Substitutions in a minibinder directed at the lipoprotein VirB7

Target, the putative type IV secretion system lipoprotein VirB7 from Gammaproteobacteria: MKRIIIALSAILVLSGCASTKSVDVMTTEKIAGPKVIAIAGDRGAWVFEIEKRIKKDGFTIKRAVSQQEVTQVVAPGKTATFNEATARYVLNIQGYAPNNKMQRCYGGGYNFDYIDAELVDLVDNKTVFHYSNSGYSEGCQPMSGTIFGDIANILNQAWK

Starting minibinder, 70 residues: SEEEEALENFLKRLKNLLRQFERWAKSLSPEERQDYLDRMKHLGKRIISKHPQFREEVEELLRKAEKIVQ

Folding the sequences together gives this model.
Amino acid sequence: MKRIIIALSAILVLSGCASTKSVDVMTTEKIAGPKVIAIAGDRGAWVFEIEKRIKKDGFTIKRAVSQQEVTQVVAPGKTATFNEATARYVLNIQGYAPNNKMQRCYGGGYNFDYIDAELVDLVDNKTVFHYSNSGYSEGCQPMSGTIFGDIANILNQAWK
Amino acid sequence: SEEEEALENFLKRLKNLLRQFERWAKSLSPEERQDYLDRMKHLGKRIISKHPQFREEVEELLRKAEKIVQ
């Protein structure tokens, strides 16, 4: 009993004392086209929490269902080839959180050791933004964080 | 800078995971010890990927954690 309480207290202190949050926005102009992205990277169950928030903001999420490729004009005199699972903009998500019931949050959230979300423009081959953080997500009462909301909000702010 | 501060705090998080592992490993099952090591390896790989200048320090922390699992 005391070991569990001490371990939980130490974890809470570490999570509450030092911020790992970093947001780097690499572009000055907002995206003018439709809210269409693909999601790539880690496929943990927690990705659903990000997807539902993104969809609430009006995004369409492309997923790999077919290997068919589509060529589109993306600027005057410039074309790019996409498949049904991809779009011009890709949200690369990489993260790790314990999935063990003793280490997961009571409310169904996650305690990320790290999470990185990067929006990449495949036509211009450059990063639009990069978000990194660690610690508690939503659903981690009483110490809930805002990781899923942060990612969805930064993504939404990248569009007009 | 915010980025430099976040990097230092990720490295601090890894050091704190090792400290907790050293303190509590005997209370963990072999499976739990391996799961804890796997957490540390994933975080260490992320730190090295973003900040290669810390490779030697991170690898030393991971070596210490691997010895705990032995």

The site on the target centred on strands bearing aromatic Tyr96 and Tyr114 and acidic Asp113 and Asp116, bordered by loops and the segment from Ser19 to Asp24. The binder met it with Glu2, Ala6, Asn9, Phe10 and Arg13 from helix 1, and Arg39, His42, Leu43 and Arg46 from helix 2. All structures and binding effects described here came from computation, not experiment. Each variant was compared with the parent sequence, the best design up to that point.

Asp35Tyr, in helix 2, was predicted to bind much worse. The aspartate had only grazed target Asn100, whereas the tyrosine lay against target Pro98 and hydrogen-bonded to the backbone of Asn99. These added contacts did not explain the loss.

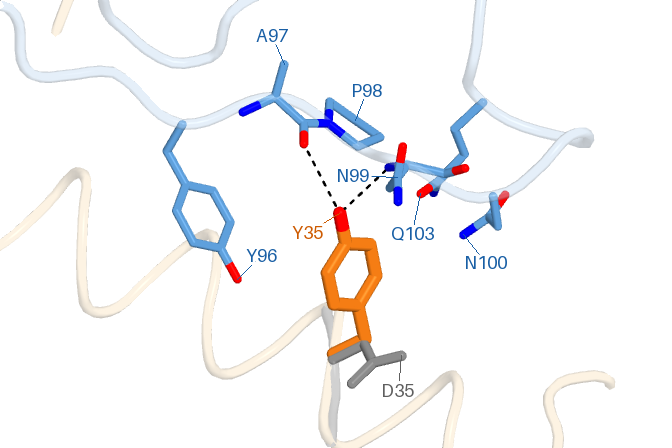
Asp35Tyr near target Pro98, Asn99 and Asn100, with the old side chain in gray, the new one in orange and target residues in blue. Dashes in these pictures mark polar contacts in a single prediction; the discussion ignores those that don't recur across predictions.

Arg39Glu was expected to reduce affinity sharply. The arginine had rested on target Tyr96 and Pro98 and formed a salt bridge with Asp113, and the variant could not be placed reliably on the target. Reversing the charge probably turned attraction to Asp113 into repulsion.

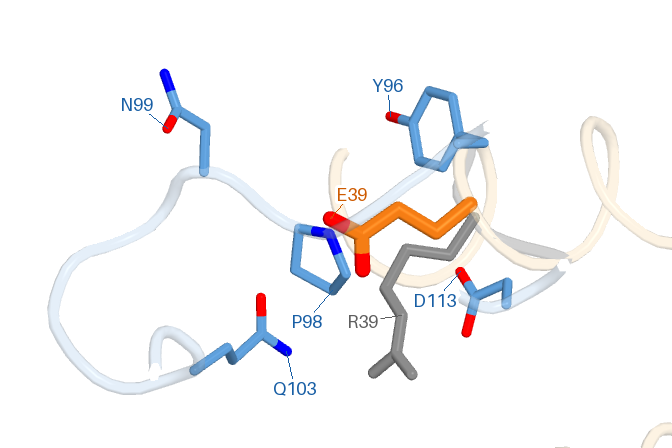
Arg39Glu overlaid on the parent pose, with target Tyr96, Pro98 and Asp113.

The Leu43Tyr variant was predicted to bind far worse. Leucine had packed from helix 2 against target Tyr114, and with tyrosine no dependable complex emerged. The larger, more polar side chain may not have fitted that space.

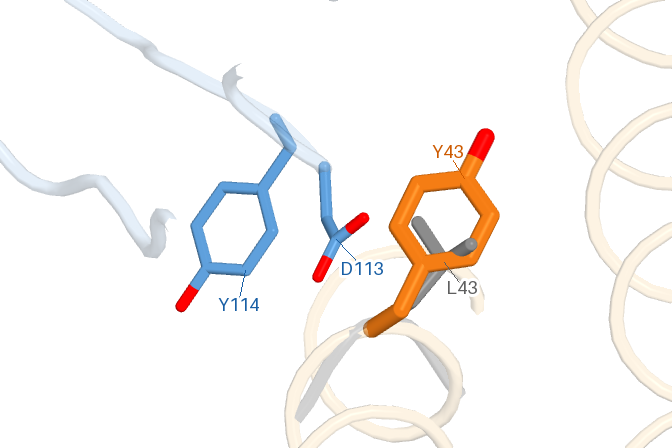
Leu43Tyr overlaid on the parent pose, with target Asp113 and Tyr114.

His42Pro was expected to reduce affinity greatly. Histidine had lain against target Tyr96, while the variant's binding position was uncertain. Proline lacks the backbone amide hydrogen needed within a helix and may have distorted helix 2.

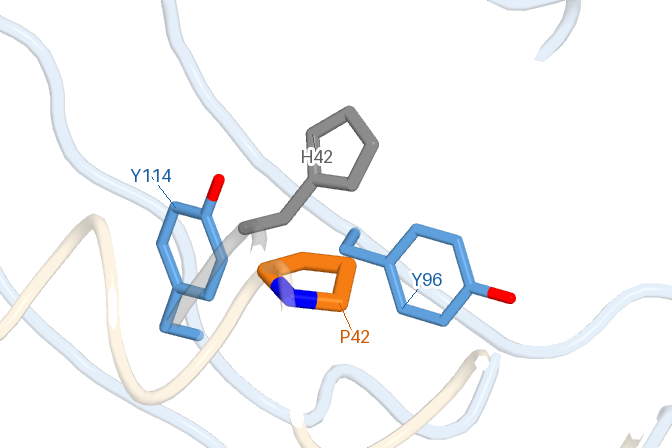
His42Pro beside target Tyr96 and Tyr114.

With Phe10Ile, the design was predicted to bind much worse. The phenylalanine on helix 1 had contacted target Thr20, Tyr114, Asn133 and Ser134, and the variant had no well-defined binding mode. The smaller, branched isoleucine probably gave up packing without offering another interaction in exchange.

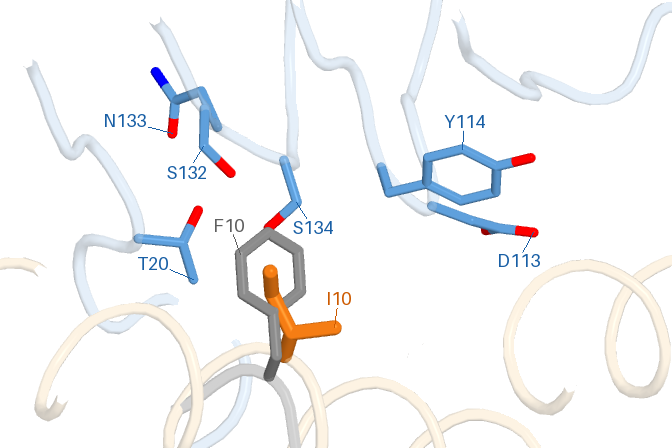
Phe10Ile among target Thr20, Tyr114, Asn133 and Ser134.

Arg39Ile was expected to cause a large reduction in affinity, and the modelled complex was unreliable. Isoleucine could in principle pack against target Tyr96 and Pro98 but could not pair with Asp113. Since neutral and acidic replacements both fared badly, the position seemed to need arginine's charge, its reach or both.

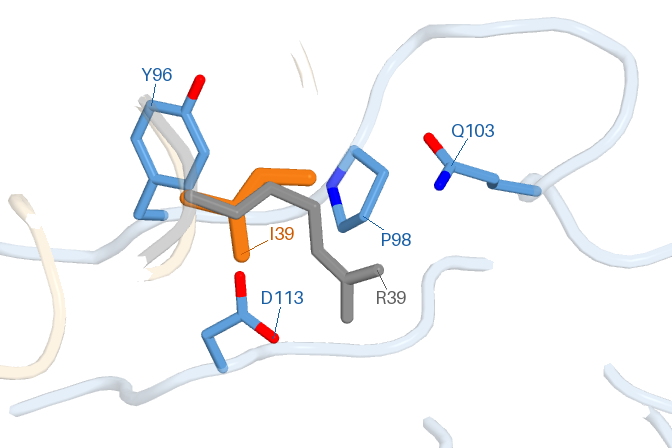
Arg39Ile overlaid on the parent pose, with target Tyr96, Pro98 and Asp113.

Arg46His was predicted to bind better and became the parent sequence. Histidine kept the packing against target Tyr114 but lost the salt bridge to Asp116, which binder Lys50 took up. The gain may have come from setting a compact ring against the tyrosine while the acid still had a partner.

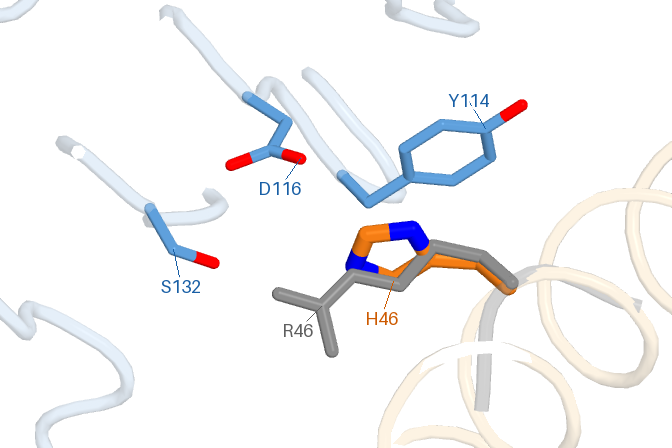
Arg46His with target Tyr114, Asp116 and Ser132.

Asp35Tyr, made on this new parent, was again predicted to bind much worse. Here the aspartate had no persistent target contact, while tyrosine touched target Pro98 and Asn100 and hydrogen-bonded to the Asn99 backbone. The contacts gave no reason for the decline.

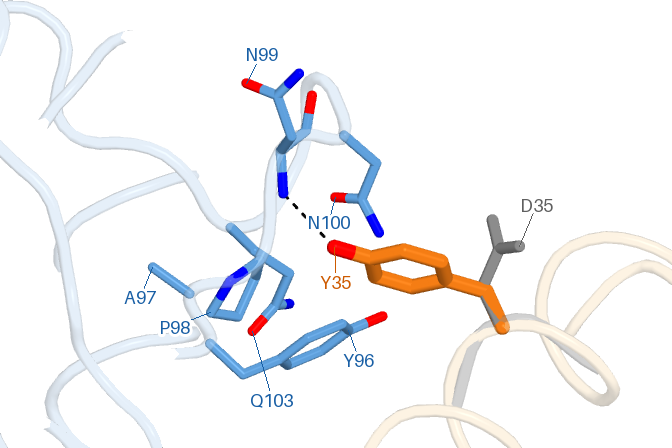
Asp35Tyr in the His46 background, with target Pro98, Asn99 and Asn100.

Phe10Lys was expected to enhance affinity and was carried forward with Arg46His. The ring's broad packing gave way to a salt bridge with target Asp116. Along helix 1, binder Glu2 exchanged packing against target Ser22 for hydrogen bonds to it and came to rest against Asp24. Binder Glu3 no longer sat near the like charge of that aspartate, and binder Ala6 left target Thr20. Unlike isoleucine, lysine offered a charge suited to the acidic strand, which, with the rearranged helix 1 contacts, probably outweighed the lost packing.

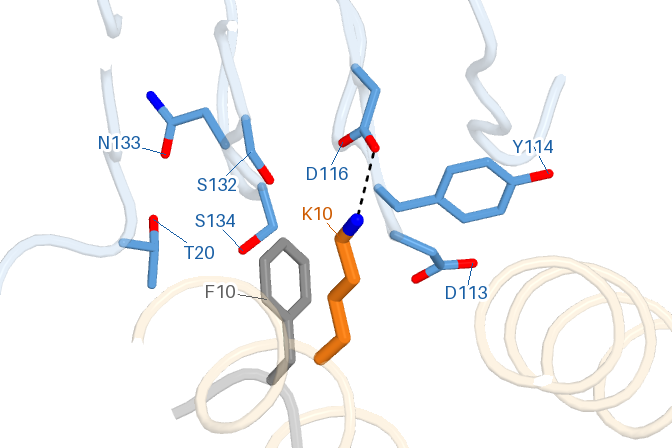
Phe10Lys with target Thr20, Tyr114, Asp116 and Ser134.

In the Lys10 background, Asp35Tyr was still expected to reduce affinity severely. Tyrosine packed against target Asn100, which aspartate had merely brushed, and binder Asn9 lost contact with target Thr20. The same outcome on three parents suggested that a bulky ring, or loss of the negative charge, was poorly tolerated beside this target loop.

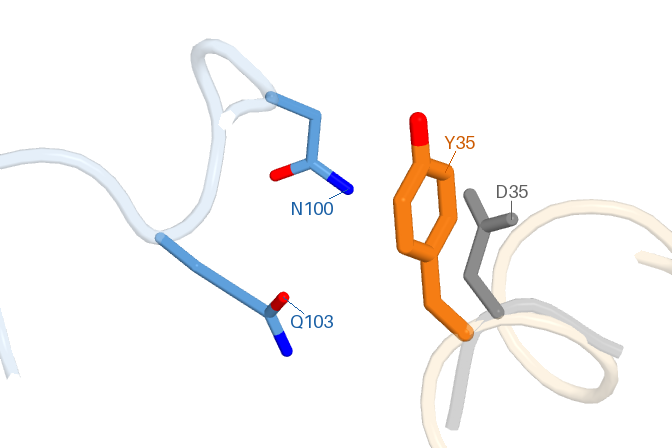
Asp35Tyr in the Lys10 background, with target Asn100 and Gln103.

Arg13Lys was predicted to bind far worse. Arginine had hydrogen-bonded to target Asn111 and the Phe112 backbone, packed against Asp113 and Ser134, and formed a salt bridge with Asp113. Lysine retained only the Asp113 interactions, and the binder shifted. Its Glu2 lost a backbone hydrogen bond to target Ser22 and approached the like-charged Asp24, its Asn9 left target Thr20, and its His46 lost a hydrogen bond to target Asp116, although its Asp35 gained one to target Asn100. Charge alone appeared insufficient, probably because lysine's amine could not reproduce the hydrogen bonding of arginine's broad guanidinium group.

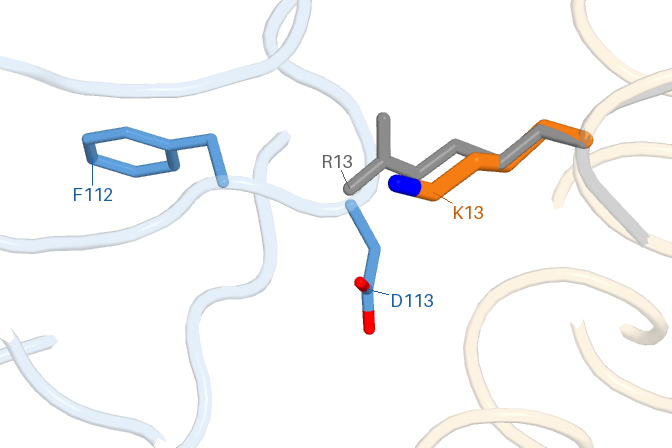
Arg13Lys with target Phe112 and Asp113.

Glu3Ala was expected to leave affinity essentially unchanged and was not kept. Neither side chain made a lasting contact with the target. Binder Glu3 was already clear of target Asp24, so there was presumably little repulsion left to remove.

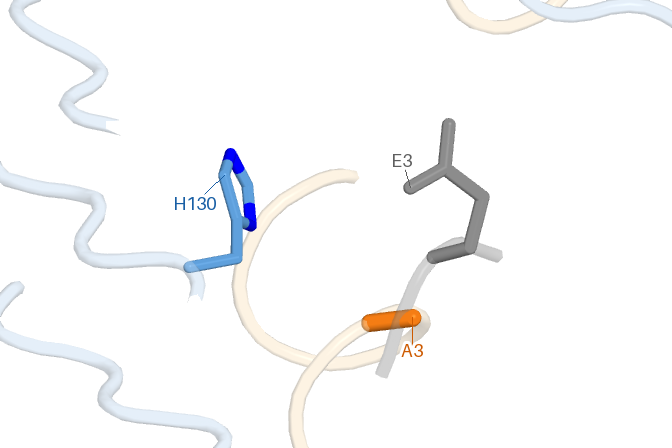
Glu3Ala shown with target His130.

The Glu5Lys variant was predicted to bind better and became the parent sequence. Glutamate had made no stable target contact from this helix 1 position, whereas lysine hydrogen-bonded to the backbone of target Lys21. Binder Arg39 also gained packing against target Asp113, while binder Asn9 lost its contact with target Thr20. Lysine can donate a hydrogen bond to a backbone carbonyl, as glutamate cannot, and this may have secured the start of the helix.

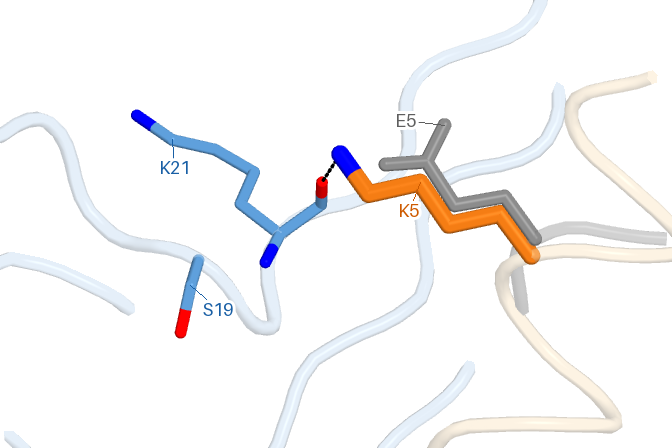
Glu5Lys with target Ser19 and Lys21.

On this parent, His42Pro was expected to reduce affinity, though less drastically than before. Proline still touched target Tyr96, but binder Arg39 lost its packing against that ring, while binder Asn9 regained target Thr20. A local distortion of helix 2 remained a plausible cause, perhaps now cushioned by the interactions added elsewhere.

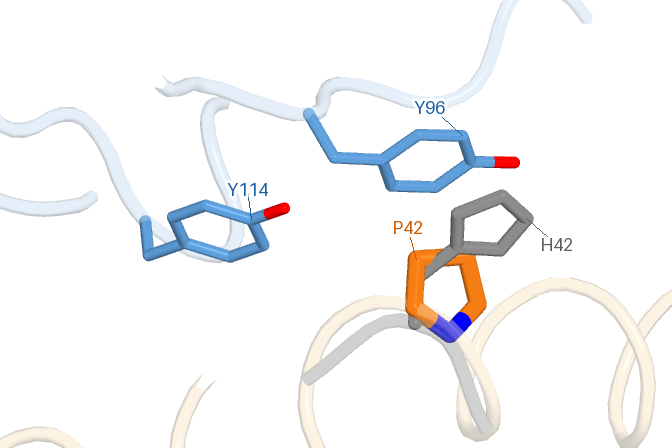
His42Pro in the Lys5 background, with target Tyr96 and Tyr114.

Arg13Leu was predicted to bind much worse, and no trustworthy placement on the target was found. Leucine could supply neither the salt bridge to target Asp113 nor the hydrogen bonds to Asn111 and Phe112. Together with the lysine variant, this pointed to a specific need for arginine.

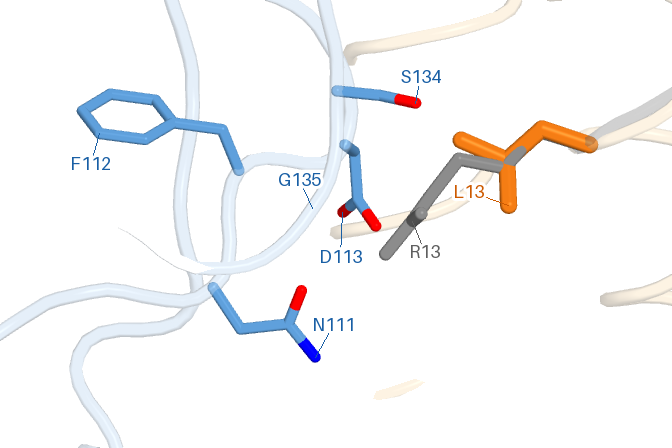
Arg13Leu overlaid on the parent pose, with target Asn111, Phe112, Asp113 and Ser134.

With His42Tyr, the design was predicted to bind about as well as the parent sequence, which was retained. Tyrosine lay against target Tyr96 as histidine had. Binder Asn9 picked up contact with target Thr20, and binder Lys50 recovered a salt bridge to target Asp116 that the parent lacked, without net benefit. Either aromatic ring seemed adequate here.

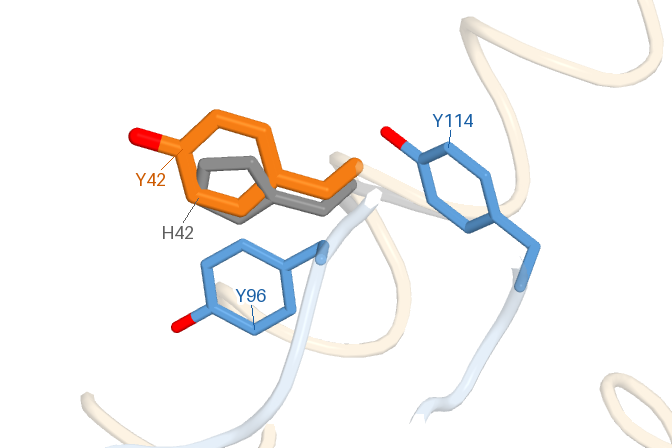
His42Tyr beside target Tyr96 and Tyr114.

The best design carried Glu5Lys/Phe10Lys/Arg46His and was predicted to bind far better than the starting minibinder, with a confidently modelled interface. Its sequence was: SEEEKALENKLKRLKNLLRQFERWAKSLSPEERQDYLDRMKHLGKHIISKHPQFREEVEELLRKAEKIVQ

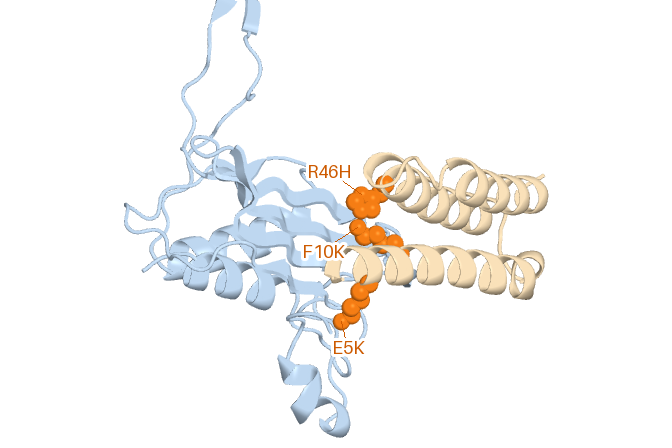
The whole final complex, with the target in pale blue, the binder in pale orange and the Glu5Lys/Phe10Lys/Arg46His side chains as orange spheres.

Overall, the predictions favored a binder that met the target's acidic strand with positive charge and packed against its tyrosines. Binder Arg13 and Arg39 both paired with target Asp113, and neither tolerated the replacements tried. At binder position 10, a lysine paired with target Asp116 was preferred to either hydrophobic residue. Target Tyr114 was best served by binder Leu43 and His46, the latter also hydrogen-bonding to target Gln94 in the final complex, while target Tyr96 accepted histidine or tyrosine at binder position 42. At the edges, the predictions favored hydrogen bonds from binder Glu2, Lys5 and Asp35 to target Ser22, the Lys21 backbone and Asn100, respectively. They argued against tyrosine at binder positions 35 and 43, proline at 42, isoleucine at 10, glutamate or isoleucine at 39, and leucine or even lysine at 13.